# Designing a minibinder for phosphoribosylglycinamide formyltransferase 1

The target is phosphoribosylglycinamide formyltransferase 1 from the Bacteroidota/Chlorobiota group.

Target sequence: MFDSQKEYTKNLLAELKNNKIDMILLAGYMKMLDPAVIRKYRNRIINIHPALLPKFGGKGMFGIHVHEAVIKSGDAVTGASVHFVNEVYDSGAVILQKQVKVKPGDDAVTLQKRVLRAEHKLYPEAIKLFEEGRVKVRNNKVFCTPHPQPLS

Starting binder sequence: SEEEELEKEIKKLEAEAEKLEDEEVKDEVKYFLKILKIGVKRFWNPLLEKQIKKILSEIAQVIKGKKKFKNFPLNLFVRFKN

The predicted pose of the binder on its target:
Amino acid sequence: MFDSQKEYTKNLLAELKNNKIDMILLAGYMKMLDPAVIRKYRNRIINIHPALLPKFGGKGMFGIHVHEAVIKSGDAVTGASVHFVNEVYDSGAVILQKQVKVKPGDDAVTLQKRVLRAEHKLYPEAIKLFEEGRVKVRNNKVFCTPHPQPLS
Amino acid sequence: SEEEELEKEIKKLEAEAEKLEDEEVKDEVKYFLKILKIGVKRFWNPLLEKQIKKILSEIAQVIKGKKKFKNFPLNLFVRFKN
């Protein structure tokens, strides 16, 4: 029902504000967030995707399906990407990536496990950058500043 | 504290997940638990606590075979400490 969806989003935004939420962290398959949430949290919603975006992103590319596609492609390298969420699946600016080799004899399951280990390292690293104020967005491009140190 | 109780529950579920026969389910459950552990340890707030309790209950049901781990999105609302 349209009115119940608007009420849900209004209540969600109030909850986020009342709890002073800084960011929304996404992982796993996700339907489109309400555009009102995306607008309010522009550049504060991140997702991790098990591919080197923009390759193997978009609708239907989730879970094992990503790795099946990589294996079928013959690519020698894959990886994981942390990216901003906007109104289009997996198309927001990439913040951080980690490459993973596709080894001889890999199938989707063995590749998925190797990429998952990379995700475990990548996502905390990306979250730390935000926590330290090191992610800047200018003209729709993402820049990560170095660890804070005095400038002369 | 609430944070310590949730960390203890997460560790318990991690141990139970290691016993799962389905490797795909095991790997996905372990991944979600690691993300939740980060949330508990670094970004605690009352809204996140509510989300984690709900997610842990669902993970427990998956481990016991009472629920399938399918279309199980994770969205965590975090507040940075300063």

Every structure and binding effect described here is a computational prediction, not a measurement.

## The binder's helices and strand

Q: How do the binder mutations Tyr31→Ile, Leu76→Tyr and Arg79→Trp affect affinity?

A: Predicted affinity falls sharply, so the starting binder remains the working design. Tyr31, on helix 2, lies against target Leu116, Glu119 and His120, hydrogen-bonding to Glu119. On the strand, Leu76 pairs its backbone with target Leu25, and Arg79 rests on target Lys20. The variant cannot be placed reliably on the target, and no single mutation can be blamed.

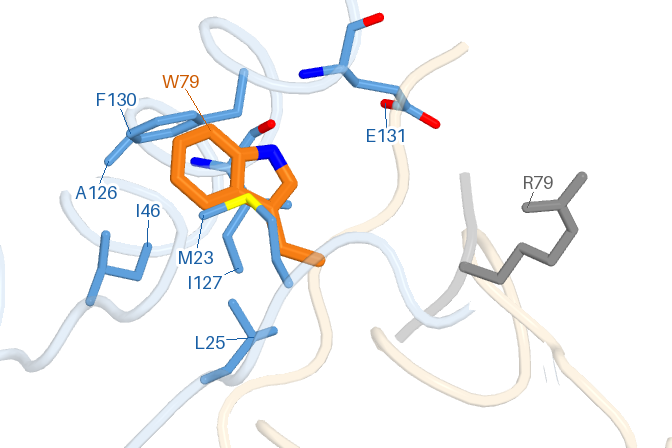
Arg79→Trp overlaid on the working design's pose, with the old side chain gray, the new one orange and target residues, including Met23 and Phe130, blue. Only one of the repeated predictions is pictured each time, with dashes for its possible hydrogen bonds; some don't hold up in repeat predictions, and the text doesn't count them.

Q: Would ordering Leu47→Phe give me a better binder?

A: No, an equivalent one is predicted, and Leu47 stays. On helix 3, leucine contacts target Glu15, Asn19 and Ile21; phenylalanine trades Ile21 for Leu16. Elsewhere, binder Lys34, Ile35 and Phe72 gain contacts with target His120, Tyr123 and Tyr29, respectively, without net benefit. The site seems to tolerate a larger hydrophobic group.

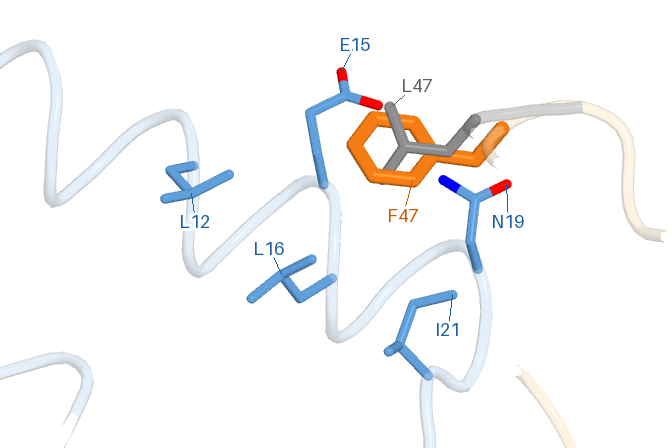
Leu47→Phe beside target Glu15, Leu16, Asn19 and Ile21.

Q: Do Glu23→Gln, Glu24→Gln and Leu74→Ile make this a weaker binder?

A: No, computed binding is about unchanged, and the variant is set aside. Neutralizing position 23 on helix 2 removes a salt bridge to target Lys113, which Gln24 only grazes. Ile74 keeps the strand's backbone bond to target Ala27 but loses leucine's packing there. Neither lost contact appears essential.

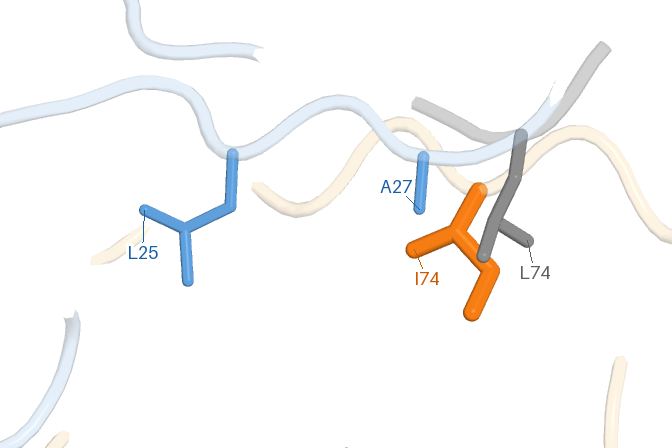
Leu74→Ile beside target Leu25 and Ala27.

## The strand and its neighbours

Q: I'm thinking about Ile38→Phe, Leu76→Phe and Val78→Trp. Worth it?

A: Probably not; binding is predicted to fall steeply. Ile38 on helix 2 brushes target Pro124, while Leu76 and Val78 pair with the target's strand, Val78 nestling against target Met23 and Leu25. The variant has no dependable bound arrangement. The added aromatic bulk may keep the backbones apart.

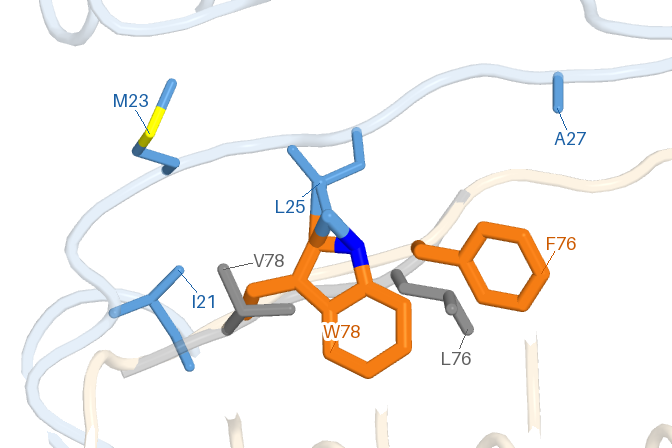
Val78→Trp and Leu76→Phe with target Ile21, Met23, Leu25 and Ala27.

Q: What do Leu74→Gln, Phe77→Gln and Phe80→Lys do to affinity?

A: Modelled affinity decreases greatly. Leu74 covers target Ala27, Phe77 sits among target Leu12, Leu16, Ile21 and Ile24, and Phe80, just past the strand, meets target Asp22, Met23, Phe130 and Glu131. Polar replacements probably suit these largely greasy surfaces poorly, though no trustworthy complex emerges to show it.

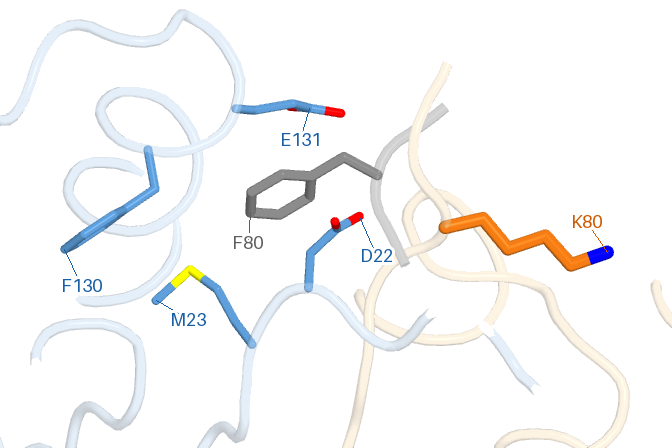
Phe80→Lys overlaid on the working design's pose, near target Asp22, Met23, Phe130 and Glu131.

Q: Would Phe77→Met give me a better binder than I have now?

A: No, a worse one is predicted. Methionine still reaches target Leu16 and Ile21 but loses Leu12 and Ile24. Hydrophobicity alone seems insufficient: the broad ring probably fills this pocket better than a slim, flexible chain.

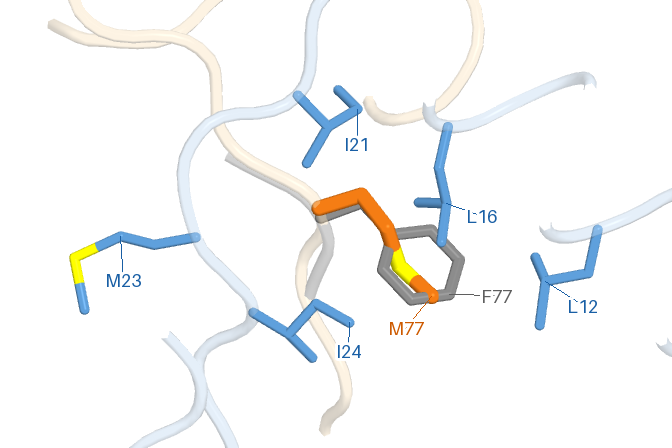
Phe77→Met among target Leu12, Leu16, Ile21 and Ile24.

Q: Do Tyr31→His, Leu47→Arg and Leu76→Tyr weaken binding?

A: Yes, it is predicted to be far weaker. The mutations shrink the ring facing target Leu116, put a charge beside target Ile21 and enlarge the residue paired with target Leu25. Any of these could contribute, but the variant's placement is too uncertain to tell.

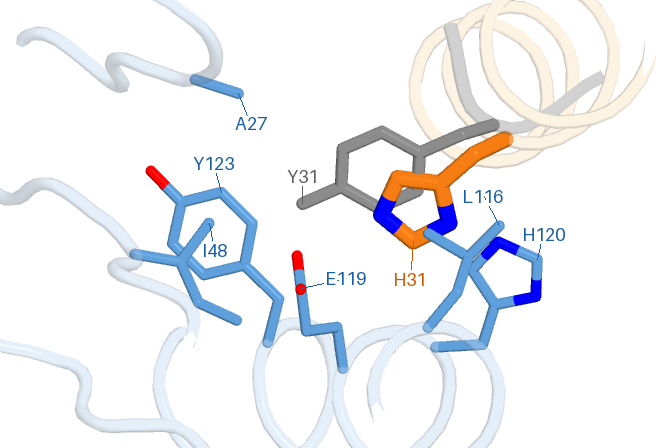
Tyr31→His overlaid on the working design's pose, near target Leu116, Glu119, His120 and Tyr123.

Q: Is it worth combining Glu28→Arg, Leu47→Ile and Asn75→Glu?

A: Probably, yes. A gain in binding is predicted, and this variant becomes the working design. Glu75 lies against target Leu26 and Tyr29, where asparagine only skimmed the target's strand. Ile47 keeps leucine's contacts and adds target Leu16. Arg28 on helix 2 lightly reaches target Gln112 and Leu116, whereas glutamate had no lasting partner.

Binder Lys34 also bonds to the backbone of target His120, and binder Ile35 meets target Tyr123, though both contacts appeared with Leu47→Phe without a gain. Broader packing may explain the improvement, but no mutation can be credited alone.

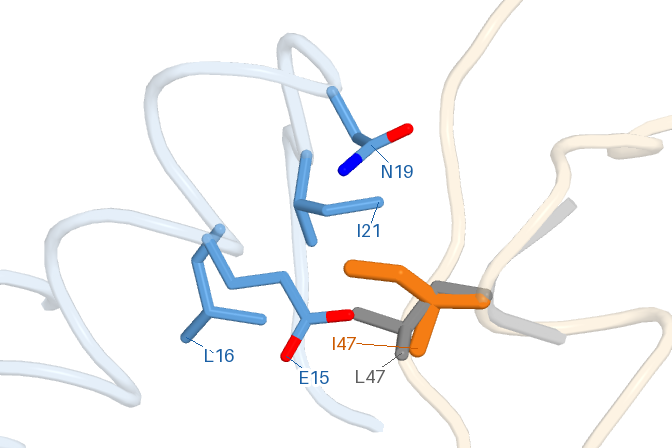
Leu47→Ile beside target Glu15, Leu16, Asn19 and Ile21.

Q: How does affinity respond to Ile59→Val, Phe72→Glu and Leu76→Phe?

A: Computed affinity drops heavily. Position 59 on helix 3 makes no persistent target contact either way, and loop position 72 makes only glancing ones. Phe76 adds packing against target Leu25, yet binder Lys34 loses its bond to target His120. A new local contact need not improve the whole interface.

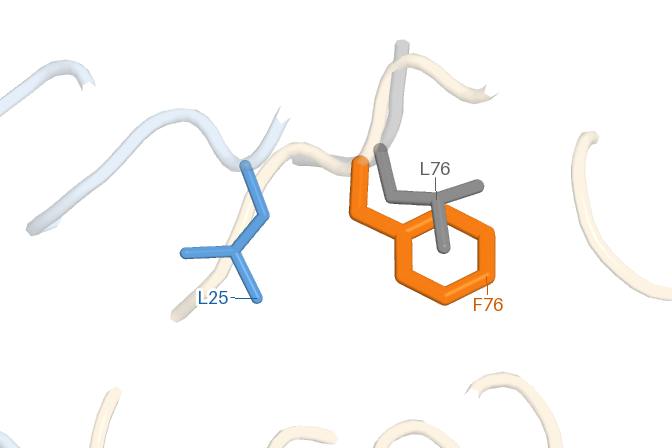
Leu76→Phe beside target Leu25.

Q: Would ordering Lys54→Asp, Leu76→Phe and Arg79→Asn improve my binder?

A: No, a much worse binder is expected. Position 54 on helix 3 stays out of steady contact, and Phe76 again leans on target Leu25. Arg79 bonds to the backbone of target Asn19 and lies along target Lys20, whereas the shorter asparagine only grazes that stretch. Binder Phe77 also loses target Leu12, suggesting a less well seated strand.

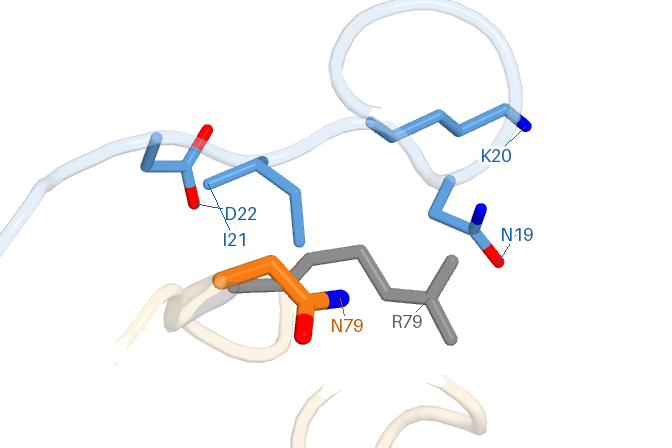
Arg79→Asn near target Asn19, Lys20, Ile21 and Asp22.

## Helix 2, its adjoining loop and the strand's centre

Q: Does Phe43→Asn make this a weaker binder?

A: Yes, much weaker in the prediction. In the loop after helix 2, Phe43 rests against target Ile127 and Glu131; asparagine holds on to neither. A small polar group probably cannot replace the ring's cover of isoleucine and of glutamate's carbon chain.

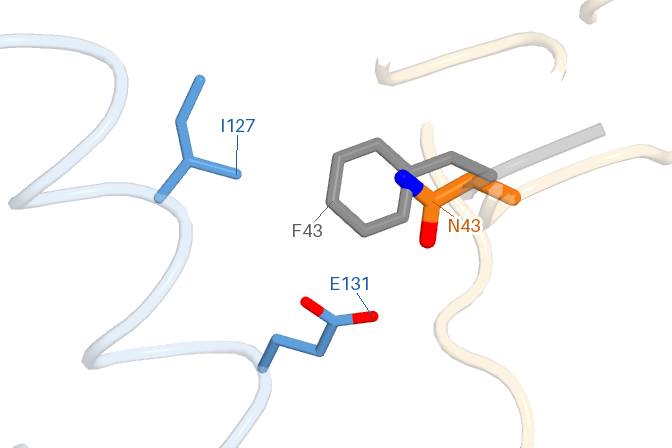
Phe43→Asn near target Ile127 and Glu131.

Q: What about Leu76→Phe on its own?

A: Probably not worth it; a large fall in binding is predicted. The backbone bond to target Leu25 survives, but binder Lys34, Ile35 and Ile38 lose contacts with target His120, Tyr123 and Pro124, respectively. The ring may displace helix 2. That would fit the poor showing of every variant with an aromatic residue at 76.

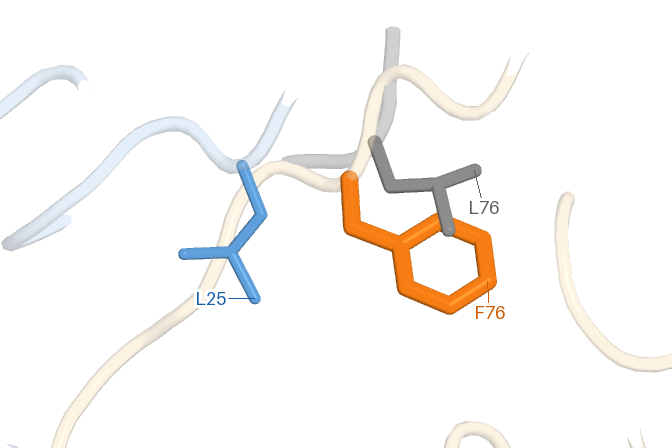
Leu76→Phe with target Leu25.

Q: What is the effect of Glu24→Asp on affinity?

A: No discernible effect is predicted, and Glu24 stays. It only brushes target Gln112, and the shorter aspartate keeps the charge while losing that touch. This helix 2 position appears peripheral.

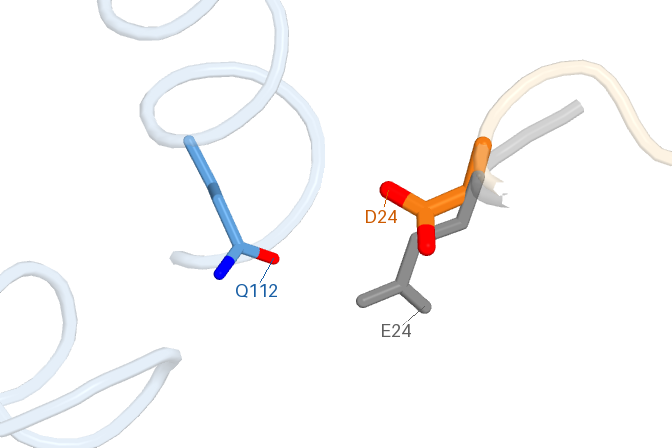
Glu24→Asp near target Gln112.

Q: Would Tyr31→His alone give me a better binder?

A: No, it is modelled as a worse one. Histidine retains target Glu119 and His120 but loses Leu116, and binder Lys34 gives up its bond to target His120. The larger tyrosine ring seems to span this target helix better.

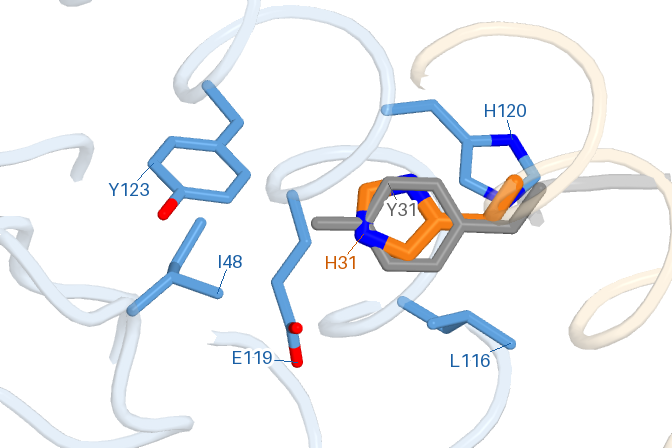
Tyr31→His among target Leu116, Glu119, His120 and Tyr123.

## Around the start of the strand

Q: Do Gly39→Leu, Glu75→Pro and Arg79→Lys weaken the binder?

A: Yes, predicted binding is weaker. Leu39 on helix 2 gains contact with target Leu25, while Lys79 keeps target Lys20 but loses the bond to Asn19. Pro75 trades target Leu26 and Tyr29 for Leu33. Beside it, binder Pro73 leaves target Tyr29, and binder Leu74 loses its packing and backbone bond with target Ala27. Proline's constrained backbone plausibly disrupts strand pairing, though it is not tested alone.

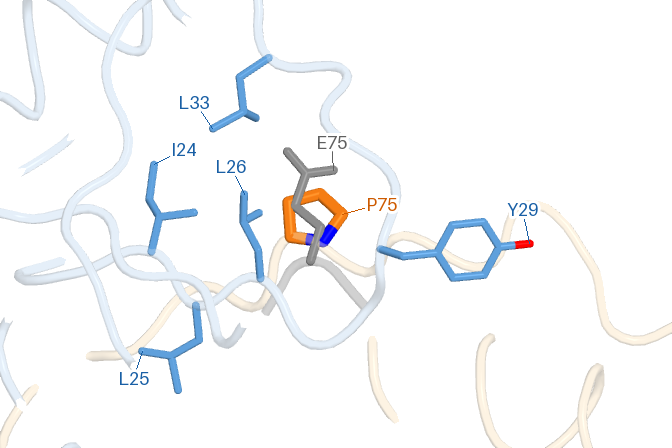
Glu75→Pro near target Leu26, Tyr29 and Leu33.

Q: I'm considering Pro73→Tyr. Worth it?

A: Probably, yes. Stronger binding is predicted, and the mutation joins the working design. In the loop before the strand, proline rests on target Tyr29. Tyrosine keeps that contact, extends over target Gly28 and Lys31, and hydrogen-bonds to that lysine. A broad ring with a polar tip seems well suited to this partly polar target loop.

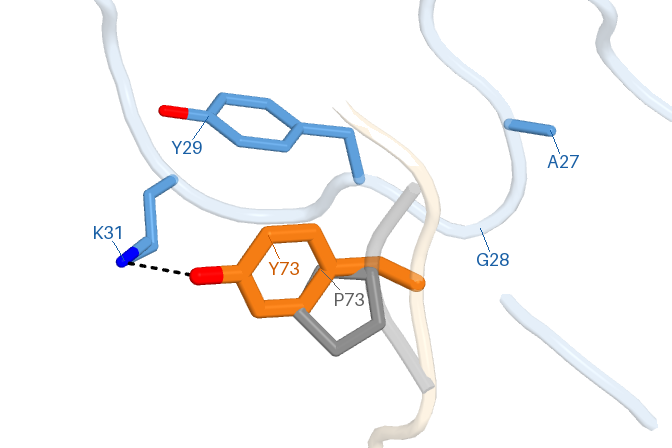
Pro73→Tyr beside target Gly28, Tyr29 and Lys31.

## The whole interface

The best design carries Glu28→Arg, Leu47→Ile, Pro73→Tyr and Asn75→Glu, and is predicted to bind far better than the starting binder.

Final sequence: SEEEELEKEIKKLEAEAEKLEDEEVKDRVKYFLKILKIGVKRFWNPILEKQIKKILSEIAQVIKGKKKFKNFYLELFVRFKN

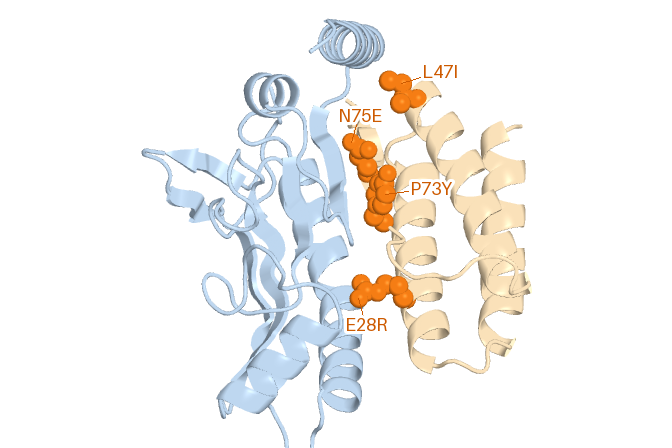
The final complex, with the target pale blue, the binder pale orange and side chains that differ from the start as orange spheres.

The predictions favor a binder strand whose positions 74, 76 and 78 pair with the target's backbone between Asp22 and Ala27, flanked by hydrophobic packing. Single mutations support leucine at binder position 76 and aromatic rings elsewhere: Phe77 in the pocket by target Leu12, Phe43 on target Ile127, Tyr31 beside target Leu116, and Tyr73 over the loop containing target Tyr29. Binder Arg28, Ile47 and Glu75 are favored as a set. Keeping Val78, Arg79 and Phe80 looks prudent, on evidence from combined mutations only, while positions 23 and 24 appear tolerant.

The predictions argue against aromatic bulk at binder position 76, against smaller or more polar replacements for the rings at 31, 43 and 77, and, less certainly, against proline within the strand.